# Design review: a nanobody against the Providencia PanD regulatory factor

The target is the PanD regulatory factor from Providencia, or possibly one domain of it.

Target sequence: MKLTIIPLVDPTEQQYLDLYKIWTDQTRNHVDDLLKSEQKIYAARFNDRLLGAAKVQINHQQGIISHFLIREITRRRGVGLYLLDEICRQQPQVTHWLFSLEDVTDTNKNILIPFLLACGFTETANENQWEKRV

Starting nanobody: QVQLQESGGGLVQAGGSLRLSCTTSGFGFELLYLSWFRQAPGEEREFVGAITMSRGSTYYADSVKGRFTISRDNAKNTFYLQMNSLKTEDTAVYYCAALARDLRTGIQTRYWGQGTQVTVSS

Predicted complex (target, then binder):
Amino acid sequence: MKLTIIPLVDPTEQQYLDLYKIWTDQTRNHVDDLLKSEQKIYAARFNDRLLGAAKVQINHQQGIISHFLIREITRRRGVGLYLLDEICRQQPQVTHWLFSLEDVTDTNKNILIPFLLACGFTETANENQWEKRV
Amino acid sequence: QVQLQESGGGLVQAGGSLRLSCTTSGFGFELLYLSWFRQAPGEEREFVGAITMSRGSTYYADSVKGRFTISRDNAKNTFYLQMNSLKTEDTAVYYCAALARDLRTGIQTRYWGQGTQVTVSS
Repeated sequence: MKLTIIPLVDPTEQQYLDLYKIWTDQTRNHVDDLLKSEQKIYAARFNDRLLGAAKVQINHQQGIISHFLIREITRRRGVGLYLLDEICRQQPQVTHWLFSLEDVTDTNKNILIPFLLACGFTETANENQWEKRV
Repeated sequence: QVQLQESGGGLVQAGGSLRLSCTTSGFGFELLYLSWFRQAPGEEREFVGAITMSRGSTYYADSVKGRFTISRDNAKNTFYLQMNSLKTEDTAVYYCAALARDLRTGIQTRYWGQGTQVTVSS
């Protein structure tokens, strides 16, 4: 079994349970409301289990990534890099990516910034928003 | 095109200090940040730290925080990695890397130096 990055369309019961372990502050109703909107959920799947997730909104050539989280990210640095890199690769029409840290704790920001730098993101004037132009 | 050249590597005793330099050159680009990575034999390349051009913010991996400092010279084309309190596990090839935006196309590309060996003996 290998690590894959998938868009969640109709999550299984196990995927809802895994997602709650990733996003502990998001109820099932919150997730269902998101899935009914034009936003997408991308998840890192390994052995049929979700290890990480992010919300992605695409508006023409602009993409916005938020709520980016990997379970136990200090032990799964490669999973985080792959998730972020693959989101960008799967949306080749997007030329301007925004990455939001608005809902990220300060501790998690320090963990995420090396991944952002490795993937070619840089600071904007807003300290909670990073960008990459492709 | 961005060109990067590292210097300053060598052999140093544990507990000692070493300063690496990275000189940037080239035409037609805007430097967005400069970072340092390192790679020990048999391991994947790991992030060490970075300095951004927008605000001069510095970021460090937890393994080097408090011991390593990134700075930039006044001429703005040389960057330093000051490494203090060196440990044997800091032994690696150190690479500088620059993210730069092409002023004509807007495309962002990451460029790498050739690397410089740092060996910390006990």

The site lies near the target's C-terminal end. It comprises a helix bearing I113, P114, L117 and A118, a loop from G120 to E127, and a strand from W130 to R133. Numbering runs sequentially along each chain and follows no antibody scheme.

Every structure and effect on binding described here comes from computation, not from experiment. Each round makes one or two substitutions in the incumbent, the best nanobody so far.

## CDR2 and the target loop

Round 1 pairs T52S with S57T in CDR2. Predicted binding by this variant trails that of the incumbent. Neither design can be placed on the target with confidence, so contacts cannot explain the difference. The starting sequence stays.

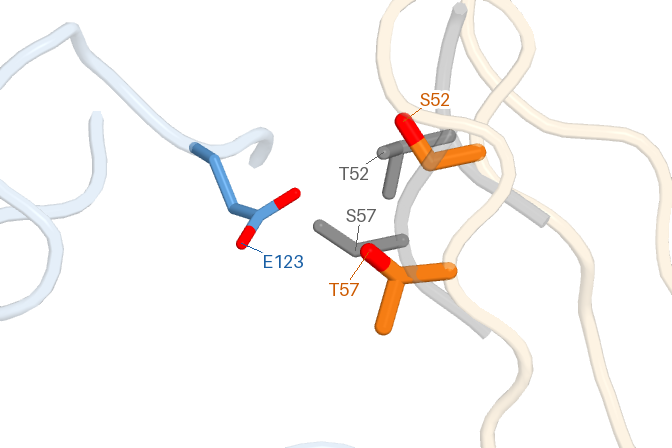
T52S and S57T beside target E123, with old side chains in gray, new ones in orange and target residues in blue. Here and below, any dashes link polar atoms that lie close in one sampled model; the description keeps to bonds found in a majority of the models.

Round 2 makes the single substitution S54L, also in CDR2. Think of it as a large upgrade to modelled binding. The nanobody now takes a defined position, with L54 lying against target E123 and T124. A longer side chain plausibly supplies contact with the loop that serine is too small to make. L54 is carried forward.

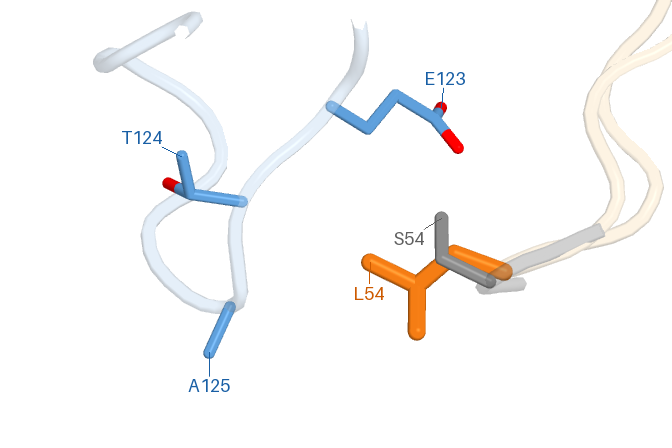
S54L beside target E123, T124 and A125.

## CDR1 and CDR3 at the end of the helix

Round 3 combines Y33A in CDR1 with R110L in CDR3. For this binder, the pair is predicted to help binding. Binder Y33 rests on target L117 and T122 and hydrogen-bonds to the backbone of L117 and F121, whereas A33 only grazes L117 and T122. Binder R110 hydrogen-bonds to the backbone of target L117 and A118, whereas L110 simply sits against A118.

Elsewhere, binder Y59 leaves target L117, and binder D62 loses a salt bridge to target R77. New hydrogen bonds join the binder's L54 backbone to target E123, and binder Q108 to the backbone of target G120. The smaller side chains may let the nanobody settle better against the loop, though neither can be credited alone. Both are kept.

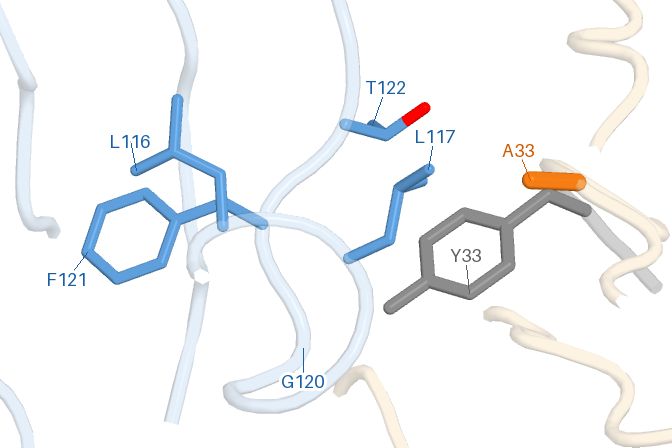
Y33A among target L116, L117, G120, F121 and T122.

## Around target E123

Round 4 introduces R55H and G56R in CDR2. The variant shows essentially unchanged binding in the model. Binder R55 forms a salt bridge with target E123, contacts E127 and hydrogen-bonds to the backbone of T124 and A125. H55 gives up the salt bridge, the E127 contact and the A125 bond, but keeps the T124 bond and its own backbone bond to E123. Binder R56, like the glycine, hardly reaches E123. The salt bridge therefore seems dispensable, at least in this pairing. Neither substitution is adopted.

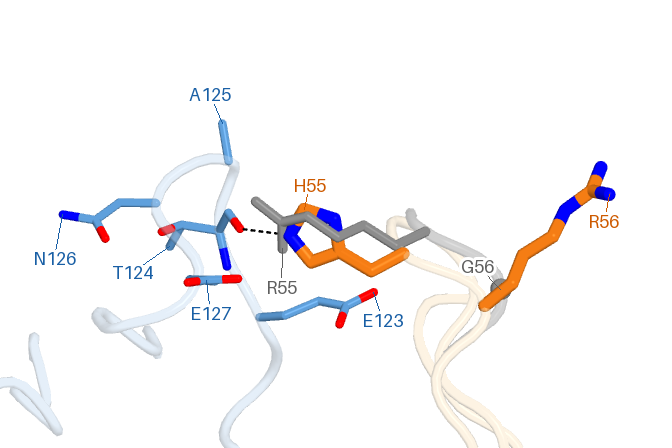
R55H and G56R along the target loop from E123 to E127.

Round 5 tries T52S with R101K in CDR3. The variant's computed binding falls short of the incumbent's. Binder S52 keeps threonine's hydrogen bond and packing with target E123. Binder R101 forms a salt bridge with target E131, despite lying near the positive R133, while K101 finds no lasting partner. The backbones of binder L54 and R55 also lose their bonds to target E123, although Y59 gains one. Lysine's shorter reach and a shifted CDR2 could each contribute. T52 and R101 stay.

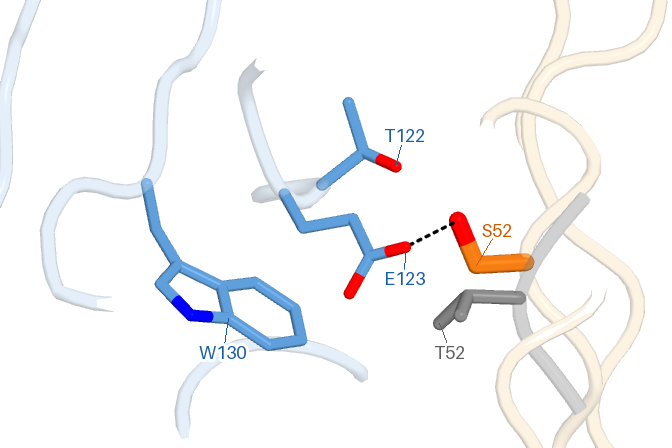
T52S with target T122, E123 and W130.

Round 6 places A50V and S57H in CDR2. The pair amounts to a large downgrade to predicted binding. In the incumbent, A50 just brushes target L117 and S57 just brushes target E123, but the variant has no reliable placement at all. There may be little room for a branched side chain or a ring at these positions, though no contacts are available to confirm that. Both substitutions are dropped.

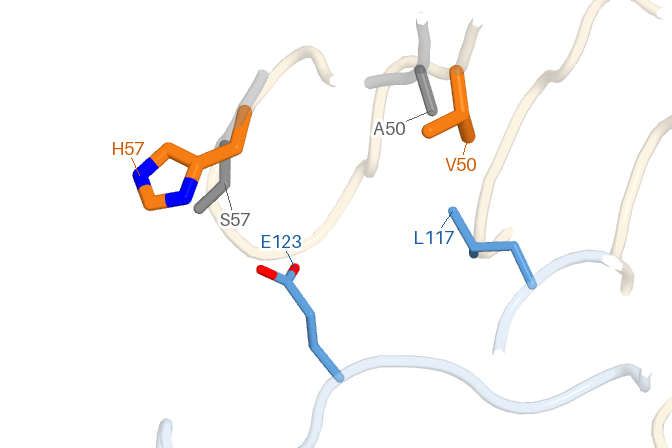
A50V and S57H near target L117 and E123.

Round 7 combines L32Q in CDR1 with L54H in CDR2. Together they are expected to hinder binding. Binder Q32 lies on target T122 as leucine does. H54, however, trades leucine's contacts with target E123 and T124 for one with A125. The backbone bonds from binder positions 54 and 55 to target E123 disappear, and binder S57 and Y59 bond to it instead. Histidine may fit this stretch of loop less well, but a cost from the more polar Q32 cannot be excluded. The incumbent stands.

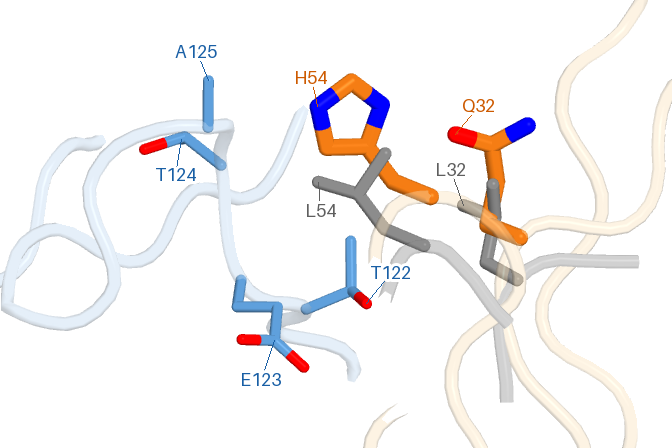
L54H and L32Q against target T122 through A125.

## The helix end and the adjoining loop

Round 8 makes G106L and L110F in CDR3. The variant shows better predicted binding. Binder position 106 only skims target R133, before and after. F110 retains leucine's contact with target A118 and extends it to G120, where the lack of a side chain may leave a good surface for a flat ring. Binder Y59 returns to target L117 and bonds to E123, while binder L54 loses its backbone bond to E123 and binder L99 leaves target T122. The contacts point toward F110, but its effect is not isolated. Both substitutions go forward.

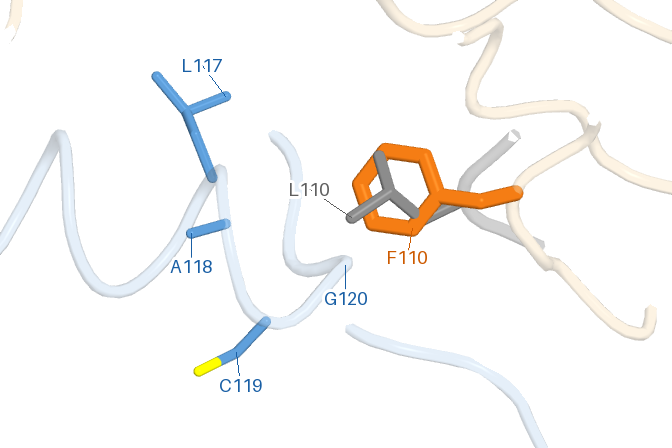
L110F beside target L117, A118, C119 and G120.

Round 9 pairs T52S with R55K. Modelled binding by this variant falls far behind that of the incumbent. Binder S52 again preserves threonine's contacts. K55 merely rests against target E123, without arginine's salt bridge, its E127 contact or its hydrogen bonds to E123, T124 and A125. Histidine keeps part of that network in round 4 at no clear cost, which suggests that hydrogen bonding to the loop matters more than positive charge alone. T52S may share the blame, and neither substitution is kept.

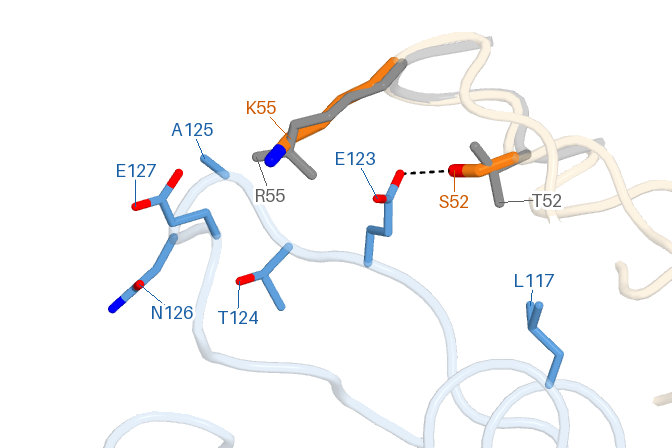
R55K and T52S with target L117 and E123 through E127.

Round 10 introduces L54R and F110Y. Count the pair as an upgrade to computed binding. Binder R54 covers target E123 and T124, as leucine does, and also reaches A125. It makes no salt bridge, so its length may matter more than its charge. Binder Y110 exchanges phenylalanine's packing on target A118 and G120 for a hydrogen bond to the L117 backbone. That chemistry suits a helix end, where carbonyls often lack partners. Binder Y59 loses its bond to target E123. R54 and Y110 both join the incumbent.

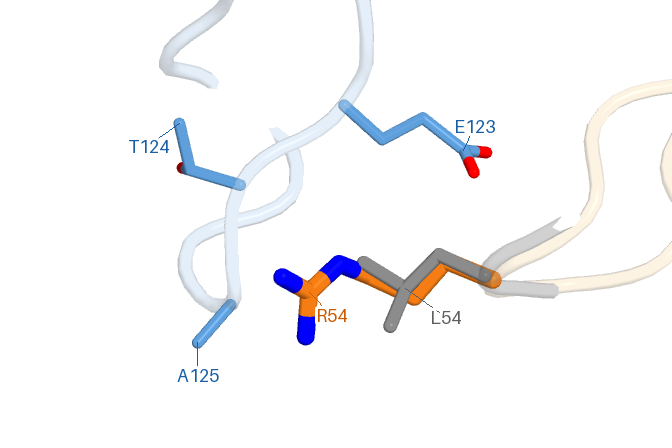
L54R alongside target E123, T124 and A125.

## The helix face and its margins

Round 11 tests A50S and S57G in CDR2. For this binder, the pair is binding-neutral in the prediction. Binder S50 remains at the fringe of target L117, and G57 gives up serine's faint contact with target E123. Read alongside round 6, this suggests that the two positions contribute little directly and tolerate small residues. The incumbent keeps A50 and S57.

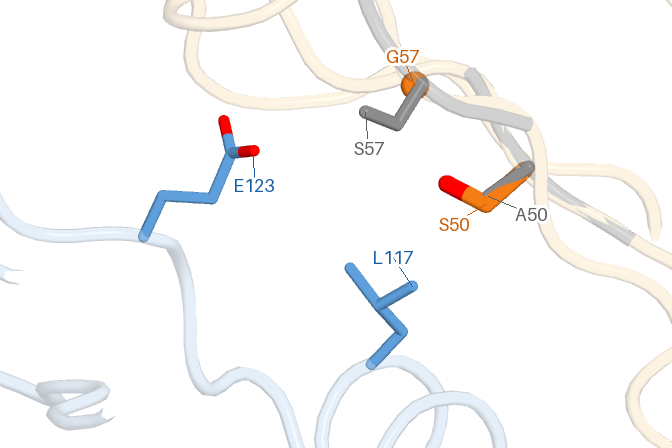
A50S and S57G near target L117 and E123.

Round 12 makes L99Y and Y110H in CDR3. The variant shows much poorer predicted binding. Locally, little seems amiss: Y99 keeps leucine's contact with target G120 and adds a hydrogen bond to its backbone, and H110 still bonds to target L117. The losses lie elsewhere, as binder Q108 gives up its bonds to the backbone of target G120 and E131, and framework F47 leaves target A118. The larger residue at 99 may displace Q108, although H110 could also contribute. Both are rejected.

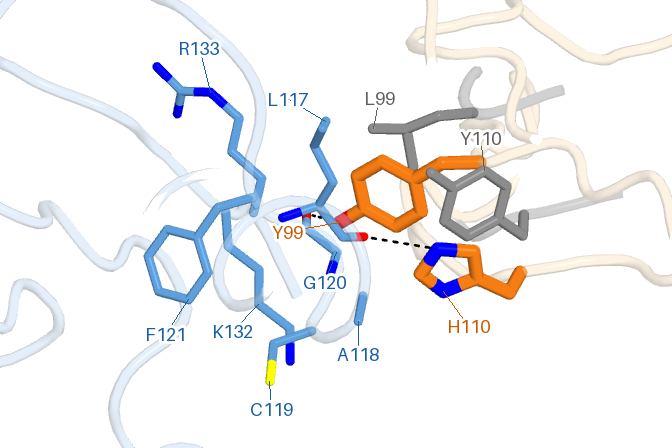
L99Y and Y110H with target L117 through F121, K132 and R133.

Round 13 combines Y59V in CDR2 with Y110S in CDR3. The variant's expected binding trails the incumbent's by a wide margin. Binder Y59 spans target I113, L117 and W130, whereas valine reaches only I113. S110 loses the bond to target L117 and makes no stable contact. Framework F37 comes off target A118, and F47 off both L117 and A118. Shortening both tyrosines appears to uncover the hydrophobic helix face, a loss that a new bond from binder S57 to target E123 does not offset. The tyrosines stay.

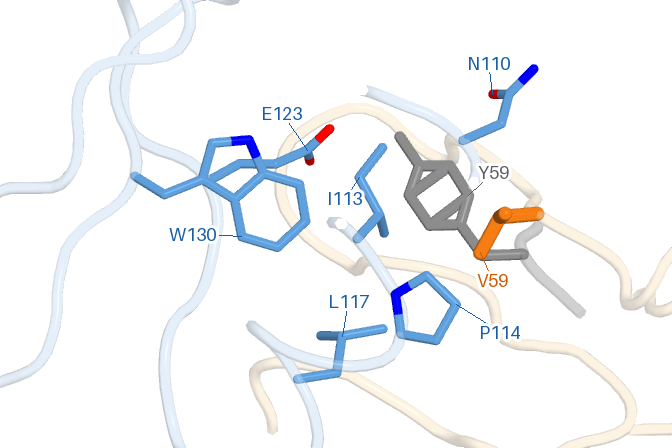
Y59V among target N110, I113, P114, L117, E123 and W130.

## Around target G120 and T122

Round 14 places L32I and A33G in CDR1. Think of them as a downgrade to predicted binding. Binder I32 still lies on target T122, and G33 loses only alanine's slight contact with target L117. Farther away, binder F47 leaves target A118, and target E123 loses its packing with R54 and its bond to the R55 backbone, gaining bonds to S57 and Y59. Glycine's flexibility or isoleucine's branching may shift the neighbouring CDR2. L32 and A33 remain.

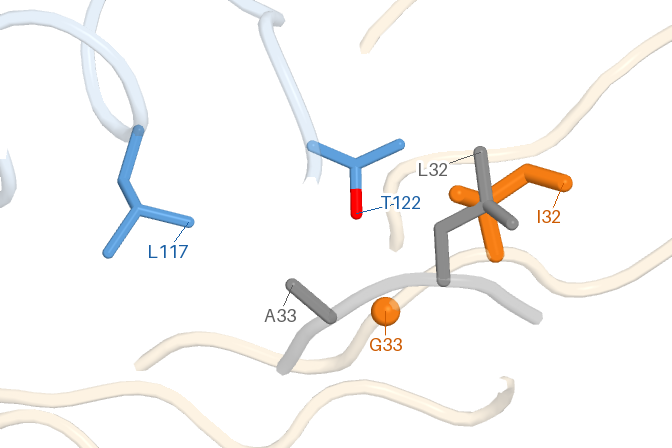
L32I and A33G beside target L117 and T122.

Round 15 makes L99K alone in CDR3. In the model, it greatly hinders binding. Leucine sits against target G120, while lysine bonds to the G120 backbone and lies on T122. Binder R54 gains a backbone bond to target E123, but binder Q108 loses its hydrogen bonds to the backbone of target G120, E131 and R133. As in round 12, a new bond from position 99 coincides with losses at Q108, so the two may compete for target G120. L99 is retained.

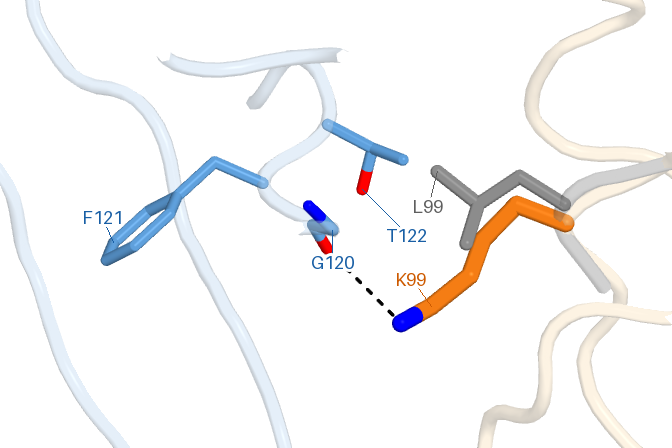
L99K against target G120, F121 and T122.

## The whole interface

The highest-ranked design is the one from round 10, with predicted binding far better than that of the start. It carries Y33A, S54R, G106L and R110Y.

Final nanobody: QVQLQESGGGLVQAGGSLRLSCTTSGFGFELLALSWFRQAPGEEREFVGAITMRRGSTYYADSVKGRFTISRDNAKNTFYLQMNSLKTEDTAVYYCAALARDLRTLIQTYYWGQGTQVTVSS

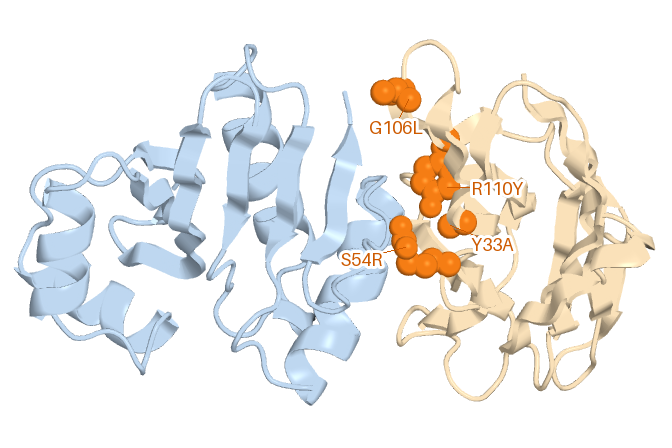
The final complex, with the target in pale blue, the nanobody in pale orange and side chains that differ from the start as orange spheres.

Along the target's E123 loop, the predictions favor a long side chain at binder position 54, leucine or arginine, that lies against both E123 and T124. S54L is the only gain traced to a single substitution. They also favor hydrogen bonding to the loop from binder position 55, as arginine provides. T52 is the safer choice nearby, since every variant with serine there ranks lower, although T52S is never tested alone.

On the target helix, the predictions favor aromatic cover from binder F37, F47 and Y59, with tyrosine at 110 bonding to the helix end. Toward the target strand, they favor a nonpolar leucine at binder position 99, a Q108 free to bond to the target backbone, and R101 paired with target E131.

The clearest substitution to avoid is L99K, and tyrosine there is also suspect. Paired substitutions argue against adding bulk at binder positions 50 and 57, shortening 59 and 110, combining I32 with G33 or Q32 with H54, and treating lysine as equivalent to arginine at 55 or 101. A new hydrogen bond is no assurance of better predicted binding at this site, so each one should be weighed against the contacts lost around it.